The site on this Echinicola HTH cro/C1-type domain-containing protein poses a mixed chemical problem. Its mostly helical surface intersperses leucine, isoleucine and methionine with polar and charged side chains, so a binder has to cover greasy patches without leaving their polar neighbours unpartnered. Every structure and binding effect described here is computed, not measured.

Target: MEKEEFDIIKIKLSLIVYNCLYSNKLLFRTDRDLAVHNESSLASELGVRKATVTDLLYCKSLPSTKTIFLILNAFKISFSDFAKMFDKINDKEAIDHIKNISHKMDVLKNL

Starting antibody Fv: VH: QVQLVQSGAEVKKPGSSVKVSCKASGYSILMYPMHWVRQAPGQGLEWMGWIYLLRGKVQYNEKFKGRVTITADKSTSTAYMELSSLRSEDTAVYYCAREEDALKYWGQGTTVTVSS VL: DIQMTQSPSSLSASVGDRVTITCKASQNINNALAWYQQKPGKAPKSLISSANRLQSGVPSRFSGSGSGTDFTLTISSLQPEDFATYFCQQTIEPSLTFGQGTKVEIK

Predicted structure:
């Protein structure tokens, strides 16, 4: 697999995780029982350091298969739904995501 | 390209119901919340409710409690808004819109006219 | 619910004028504010998110500022295509609320 193809995979995964955190943070304001709603709570749910979640979001590394399944479990996403989301991300959305990731993380922080 | 295409204009009598569809293309309807917003003639924008299909969560504006139902079908990539017990003041353009920080993608709008 | 109050409700201006529209939130919304432009018969168009982030394809004459409760949309030099109604909207809660709108008309 070409380096550029791996970069797209990292970006798509980052976009899905970001969107789950964003939507869960909105829900958290009205559903205080929602465990995973920011980087820190995701890291705790996964049993990893916060930096591991940050690196995933900034596309610094591609996580292991084990970590991907733990992420799906943390967000209660079926593998089928994950595949539908992943396959529907076009290149323009992927590029826009990574181009704007610092701003998007600030958005998440300020919610 | 992300696109939201809504069903066509409707003319309804008071007391009836209307169901507006919003077909999403270019992305998975699971990934983003979908909002319904209406605008009466010459008036501002009024939020009706939203659906986050991935978590099966729906929330309604209390103003419409008991009259609005928002659903979505992931297999057809289509969201629906149904408003019952229609009144003349429900005459408006109804929009679906996808949220990401702001409402960046809007449907073209569906005009619903309620008249006797 | 978070109430959004715009000022003014309408204004008349000439091409080339600087136009300022204000939006006040009933409680702190940090920078979670969007601005929209709407022309007759059309869906709203997103101009600014996060108080000051210009959306792709929006001319640089549009700018946003503010945080907390007080926000401003500025058009530095009004163009003929800018005559429209403008709305602010808080993005901090899923139960969205909009300002009542500001109609910008040709003088």
């Amino acid at each position: 697999m070409e380096k550029e193809e791996f970069d797209i995979i990292k970006i798509k995964l980052s976009l899905i995780v970001y969107n789950c955190l964003y939507s869960n943070k909105l829900l958290f304001r009205t559903d205080r029982d929602l465990a995973v709603h920011n980087e820190s709570s995701l890291a705790s749910e996964l049993g990893v350091r916060k930096a591991t979640v940050t690196d995933l979001l900034y596309c610094k590394s591609l996580p292991s298969t084990k970590t991907i399944f733990l992420i799906l479990n943390a967000f209660k996403i079926s593998f089928s739904d994950f595949a539908k989301m992943f396959d529907k991300i076009n290149d323009k959305e992927a590029i826009d995501h990574i181009k704007n990731i610092s701003h998007k993380m600030d958005v998440l922080k300020n919610l | 390209q992300v696109q939201l295409v809504q069903s066509g204009a409707e003319v309804k009598k008071p007391g009836s119901s209307v169901k507006v569809s919003c077909k999403a293309s270019g992305y998975s309807i699971l990934m983003y919340p979908m909002h319904w917003v209406r605008q009466a003639p010459g008036q501002g924008l009024e939020w009706m409710g939203w659906i986050y299909l991935l978590r099966g969560k729906v929330q309604y504006n209390e103003k419409f409690k008991g009259r609005v139902t928002i659903t979505a079908d992931k297999s057809t990539s289509t969201a629906y808004m149904e408003l019952s017990s229609l009144r003349s003041e429900d005459t408006a353009v109804y929009y679906c819109a996808r949220e990401e920080d702001a409402l960046k993608y809007w449907g073209q709008g569906t005009t619903v006219t309620v008249s006797s | 619910d978070i109430q959004m109050t715009q000022s003014p409700s309408s204004l008349s201006a000439s091409v080339g004028d600087r136009v300022t529209i204000t939006c006040k939130a009933s409680q702190n919304i940090n920078n979670a504010l969007a601005w929209y432009q709407q022309k007759p018969g059309k869906a709203p168009k997103s101009l600014i998110s996060s108080a000051n982030r210009l959306q792709s394809g929006v001319p640089s004459r549009f700018s946003g500022s503010g945080s907390g409760t007080d926000f401003t949309l500025t058009i530095s030099s009004l163009q003929p295509e800018d005559f429209a109604t403008y709305f602010c909207q808080q993005t901090i809660e899923p139960s969205l609320t909009f300002g009542q709108g500001t109609k910008v008309e040709i003088k």

HC and LC mark the binder's heavy and light chains, and residues with neither label belong to the target. Numbering is sequential along each chain.

## Round 1: HC 26 and 30

With tyrosine in place of HC Gly26 and phenylalanine in place of HC Leu30, the variant is probably a much weaker binder than the start. The leucine rests against Asp81 and Met85, while the glycine grazes Lys88, Asn90 and Glu93. Added bulk may crowd this loop, but the variant cannot be placed reliably.

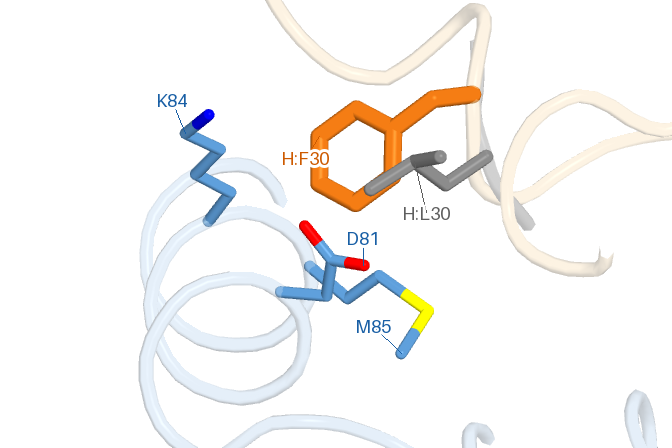
Phenylalanine (new, orange) in place of HC Leu30 (old, gray), overlaid on the earlier pose beside target Asp81, Lys84 and Met85 (blue). Throughout, dashed lines are the polar contacts of just the one model drawn; some don't hold up in repeat predictions, and the text doesn't count them.

## Round 2: HC 104, LC 53

Try alanine in place of HC Lys104 and tyrosine in place of LC Arg53, and modelled binding rises. Like the arginine, the tyrosine hydrogen-bonds to Asn100 and lies against His103, perhaps with less flexibility to lose. HC 104 has no steady contact either way, so the contacts leave the cause open. Both edits carry forward.

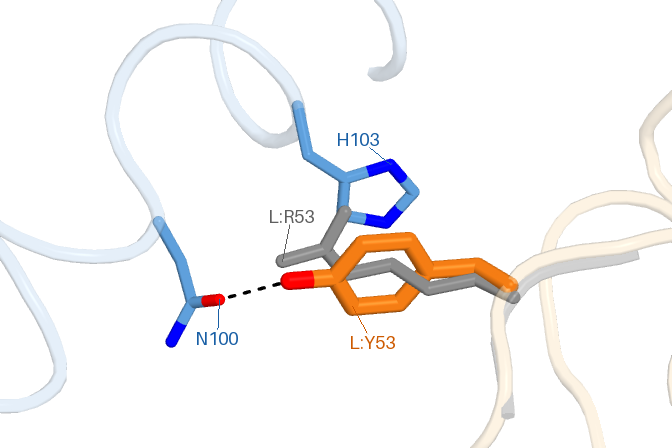
Tyrosine in place of LC Arg53, with Asn100 and His103.

## Round 3: HC 55 and 100, LC 53

With asparagine in place of HC Arg55, aspartate in place of HC Glu100 and histidine in place of LC Tyr53, predicted affinity falls sharply. The pose shifts, and HC 55 leaves Leu27 and Phe75 for Asn19 and Ser23. HC 100 trades its salt bridge with target Lys104 for a hydrogen bond to His103, while LC 53 disengages.

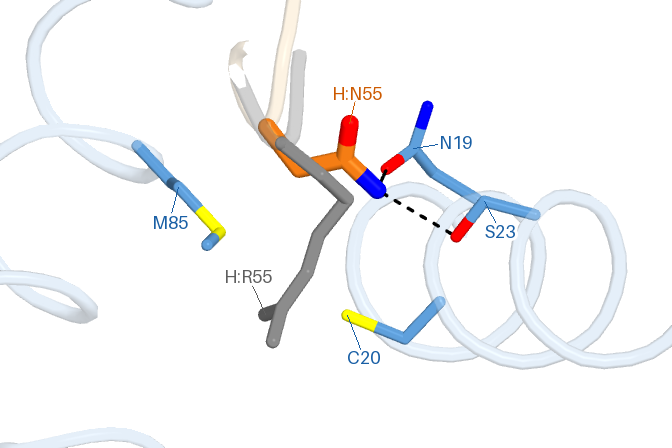
Asparagine in place of HC Arg55, overlaid in the new pose with Asn19, Cys20, Ser23 and Met85.

## Round 4: HC 28, LC 49

Against the best design so far, glutamate in place of HC Ser28 plus glycine in place of LC Ser49 is expected to bind worse. The glutamate keeps contact with Met85 and adds a salt bridge to Lys88. However, LC 49 stops brushing His103 and HC Asp101 loses its backbone hydrogen bond to Tyr22, among losses that may outweigh the gain.

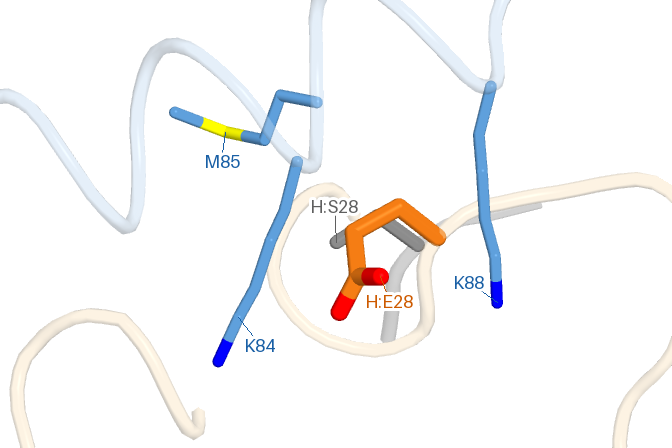
Glutamate in place of HC Ser28, with Lys84, Met85 and Lys88.

## Round 5: HC 57, LC 53

Methionine in place of HC Lys57 with proline in place of LC Tyr53 is predicted to be very detrimental. HC 57 still touches Leu27, but the binder sits differently. Proline retains neither the Asn100 bond nor the His103 contact, and may also distort its loop.

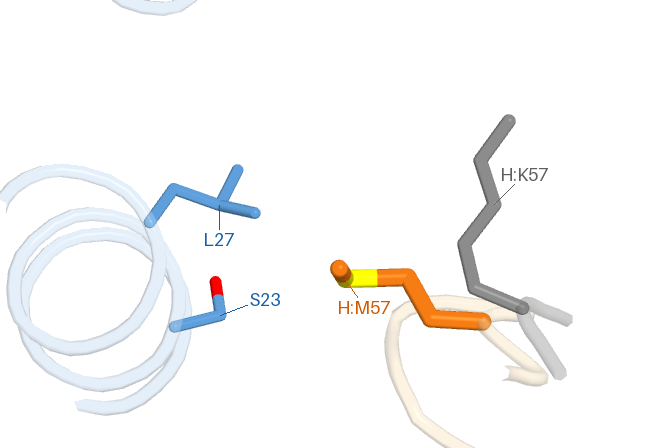
Methionine in place of HC Lys57, overlaid in the new pose with Ser23 and Leu27.

## Round 6: HC 30, LC 92

Lysine in place of HC Leu30 and threonine in place of LC Ile92 probably make a far weaker binder. No dependable pose emerges. The isoleucine only skims Leu26, Arg29 and Asn110, so putting a charge where leucine covers Met85 seems the likelier problem.

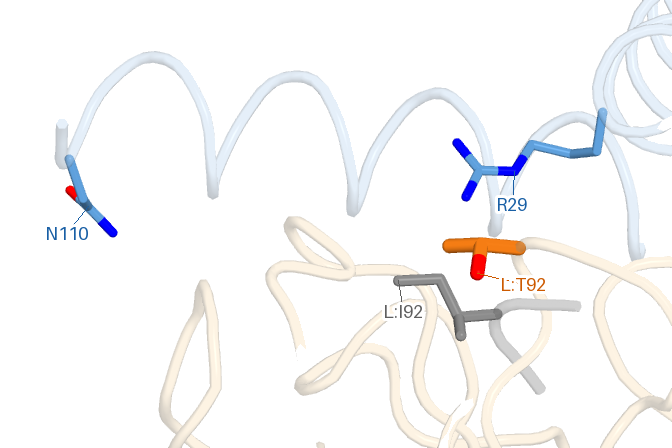
Threonine in place of LC Ile92, with Arg29 and Asn110.

## Round 7: HC 55 and 98, LC 92

Try tyrosine in place of HC Arg55, threonine in place of HC Arg98 and leucine in place of LC Ile92, and computed binding drops steeply. The tyrosine adds contacts with Asn24 and Leu34, and the leucine makes a backbone hydrogen bond to Arg29. Threonine, though, forfeits the salt bridge to Glu93, plausibly a greater loss.

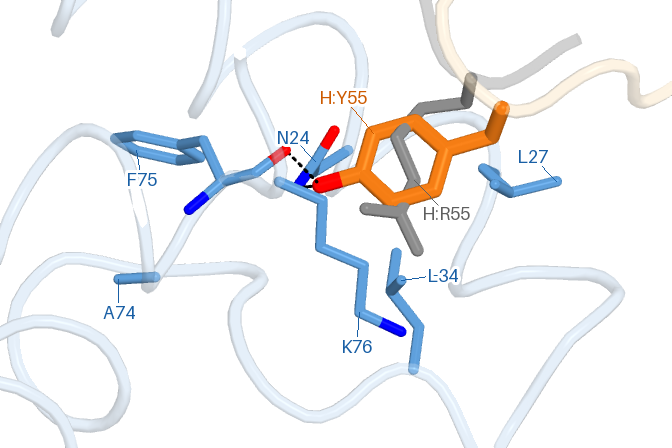
Tyrosine in place of HC Arg55, with Asn24, Leu27, Leu34 and Phe75.

## Round 8: HC 30, 31 and 57

With arginine in place of HC Leu30, tryptophan in place of HC Met31 and methionine in place of HC Lys57, predicted affinity plunges. The original methionine nestles among Leu15, Ile16, Met85 and Ile89, where a rigid indole may not fit. The variant's pose is too uncertain to confirm that.

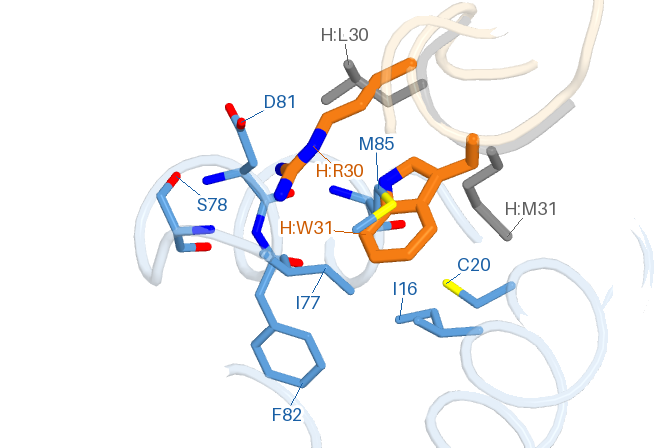
Tryptophan in place of HC Met31 and arginine in place of HC Leu30, overlaid on the earlier pose near Ile16, Asp81 and Met85.

## Round 9: HC 32 and 52

Valine in place of HC Tyr32 plus serine in place of HC Tyr52 is modelled to bind far worse than the best design so far. The first tyrosine hydrogen-bonds to Asn19 and Glu93; the second bonds to Asn24 and covers Ser23 and Leu27. Both replacements seem too short: valine scarcely reaches Asn19, and serine holds no contact.

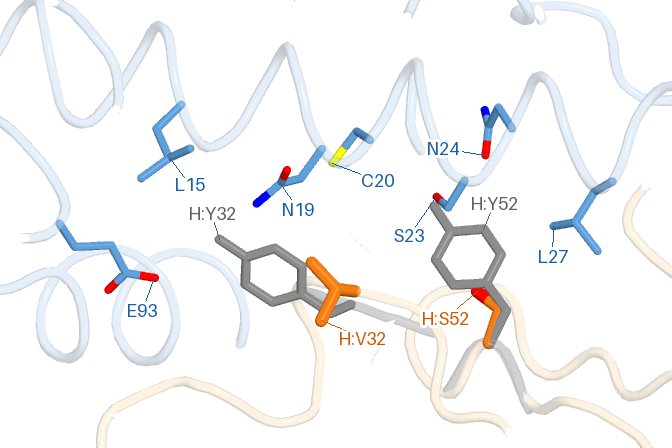
Serine in place of HC Tyr52 and valine in place of HC Tyr32, with Asn19, Ser23, Asn24, Leu27 and Glu93.

## Round 10: HC 33 and 55, LC 49

Leucine in place of HC Pro33, proline in place of HC Arg55 and asparagine in place of LC Ser49 are together predicted to harm binding badly. The originals meet Ser23, Leu27 and Phe75, and faintly His103. Removing one proline and adding another could reshape two loops, though there is no trustworthy pose to inspect.

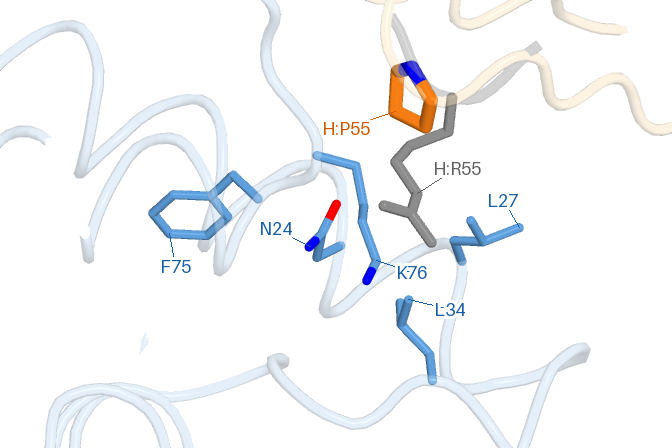
Proline in place of HC Arg55, overlaid on the earlier pose near Asn24, Leu27, Leu34 and Phe75.

## Round 11: HC 28, LC 53

The variant with threonine in place of HC Ser28 and phenylalanine in place of LC Tyr53 is probably much the weaker binder. Phenylalanine lies against His103, Lys104 and Val107 but lacks the hydroxyl for bonding to Asn100. Threonine loses Met85 and hardly reaches Lys88. Either loss could matter.

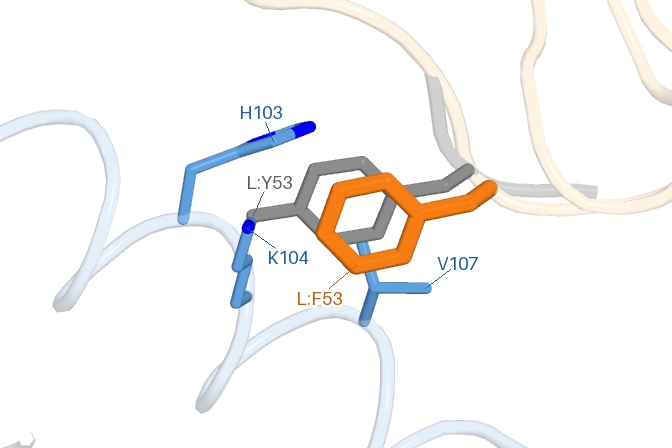
Phenylalanine in place of LC Tyr53, overlaid in the new pose with target His103, Lys104 and Val107.

## Round 12: HC 26, 28 and 52

Try asparagine in place of HC Gly26, alanine in place of HC Ser28 and tryptophan in place of HC Tyr52, and modelled binding drops heavily. The binder docks differently, with HC 26 and 28 leaving the Lys88 area for Asp96. Tryptophan bonds to Asn19 instead of Asn24, and its bulk may encourage the move.

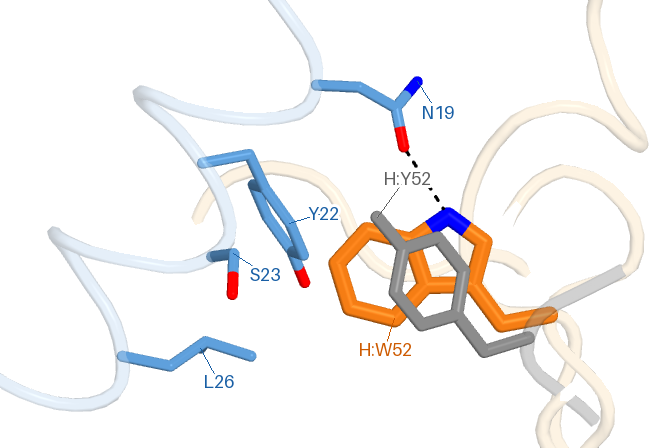
Tryptophan in place of HC Tyr52, overlaid in the new pose with Asn19, Tyr22, Ser23 and Leu26.

## Round 13: HC 28, 33 and 99

With aspartate in place of HC Ser28, isoleucine in place of HC Pro33 and aspartate in place of HC Glu99, predicted affinity rises above the round 2 design. HC Asp28 forms salt bridges with both Lys84 and Lys88, where glutamate manages only the latter. Isoleucine keeps Ser23 and adds Leu27, while HC 99 retains its Tyr22 hydrogen bond. Charge pairing and hydrophobic coverage may both help, and all three edits carry forward.

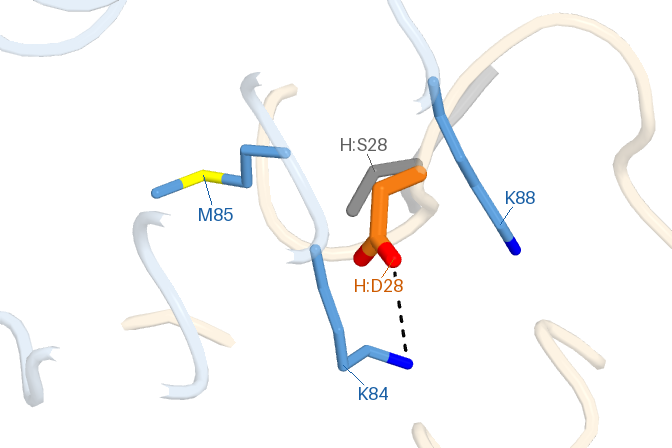
Aspartate in place of HC Ser28, with Lys84, Met85 and Lys88.

## Round 14: HC 32 and 54

Against the best design so far, arginine in place of HC Tyr32 plus phenylalanine in place of HC Leu54 is expected to bind far worse. Arginine keeps Asn19 and reaches Tyr22; phenylalanine extends beyond Ile77 and Met85 to Phe75 and Lys76. Yet HC Met31 loses Ile16 and Ile89, suggesting that the new contacts loosen its hydrophobic seat.

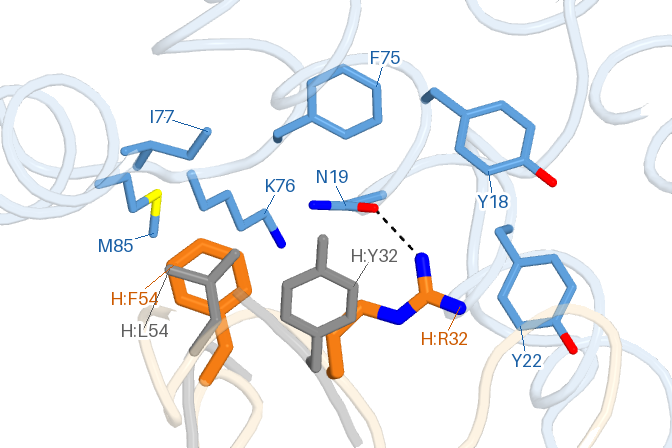
Phenylalanine in place of HC Leu54 and arginine in place of HC Tyr32, with Asn19, Tyr22, Phe75, Ile77 and Met85.

## Round 15: HC 55 and 101

Asparagine in place of HC Arg55 with glycine in place of HC Asp101 is predicted to benefit binding. Asparagine exchanges a Leu34 contact for a hydrogen bond to Asn24, amide to amide. Glycine gives up His103 and Val107 but preserves the backbone bond to Tyr22. Both edits carry forward. The same asparagine appears in round 3, so that setback may reflect its companions or background.

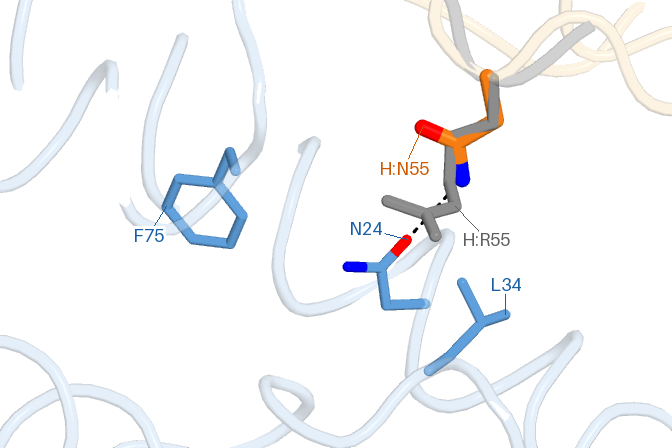
Asparagine in place of HC Arg55, with Asn24, Leu34 and Phe75.

## Round 16: HC 100, LC 50

Glutamine in place of HC Glu100 and threonine in place of LC Ser50 probably give about as good a binder as the best design so far. HC 100 merely brushes Tyr22 either way. Threonine firms up faint contacts with His103 and Val107, perhaps offset by LC Asn30 losing its bond to the Asn110 backbone. Neither edit is kept.

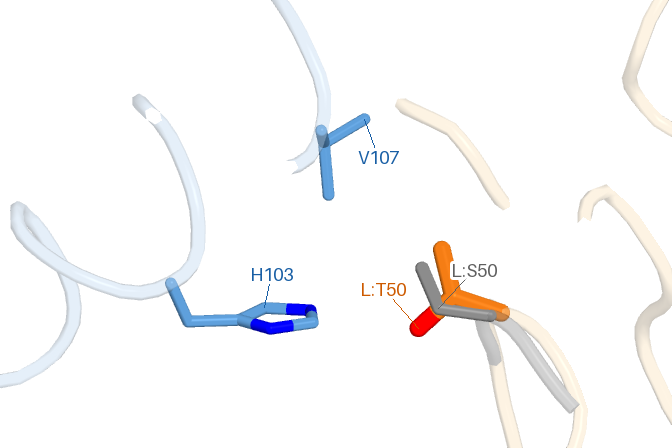
Threonine in place of LC Ser50, with His103 and Val107.

## What this target wants

The overall best is the round 15 design, which combines the edits of rounds 2, 13 and 15 and is predicted to bind far better than the start.

Final sequence: VH: QVQLVQSGAEVKKPGSSVKVSCKASGYDILMYIMHWVRQAPGQGLEWMGWIYLLNGKVQYNEKFKGRVTITADKSTSTAYMELSSLRSEDTAVYYCARDEGALAYWGQGTTVTVSS VL: DIQMTQSPSSLSASVGDRVTITCKASQNINNALAWYQQKPGKAPKSLISSANYLQSGVPSRFSGSGSGTDFTLTISSLQPEDFATYFCQQTIEPSLTFGQGTKVEIK

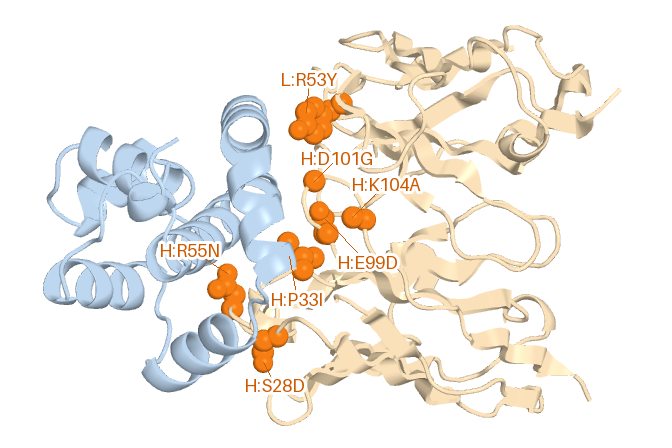
The final complex, with the target pale blue, the binder pale orange and side chains changed from the start as orange spheres.

The predictions favor nonaromatic hydrophobic side chains at HC Leu30, HC Met31 and HC Leu54 around Met85, with HC Ile33 and HC Trp50 covering Leu27. They favor tyrosines at HC 32, HC 52 and LC 53, facing Asn19, Ser23 and Asn100 respectively. Charge pairing comes from HC Asp28 with Lys84 and Lys88, HC Lys74 with Asp81, and HC Arg98 with Glu93. Compact residues supply further hydrogen bonds: HC Asn55 to Asn24, and HC Asp99 and the HC Gly101 backbone to Tyr22.

The predictions disfavor variants that put aromatic bulk or positive charge into the HC 30–31 pair, replace those tyrosines or give up the Glu93 salt bridge. Extra contacts alone are a poor guide when existing ones are disturbed. Because every round combines edits, these preferences for individual positions remain inferences.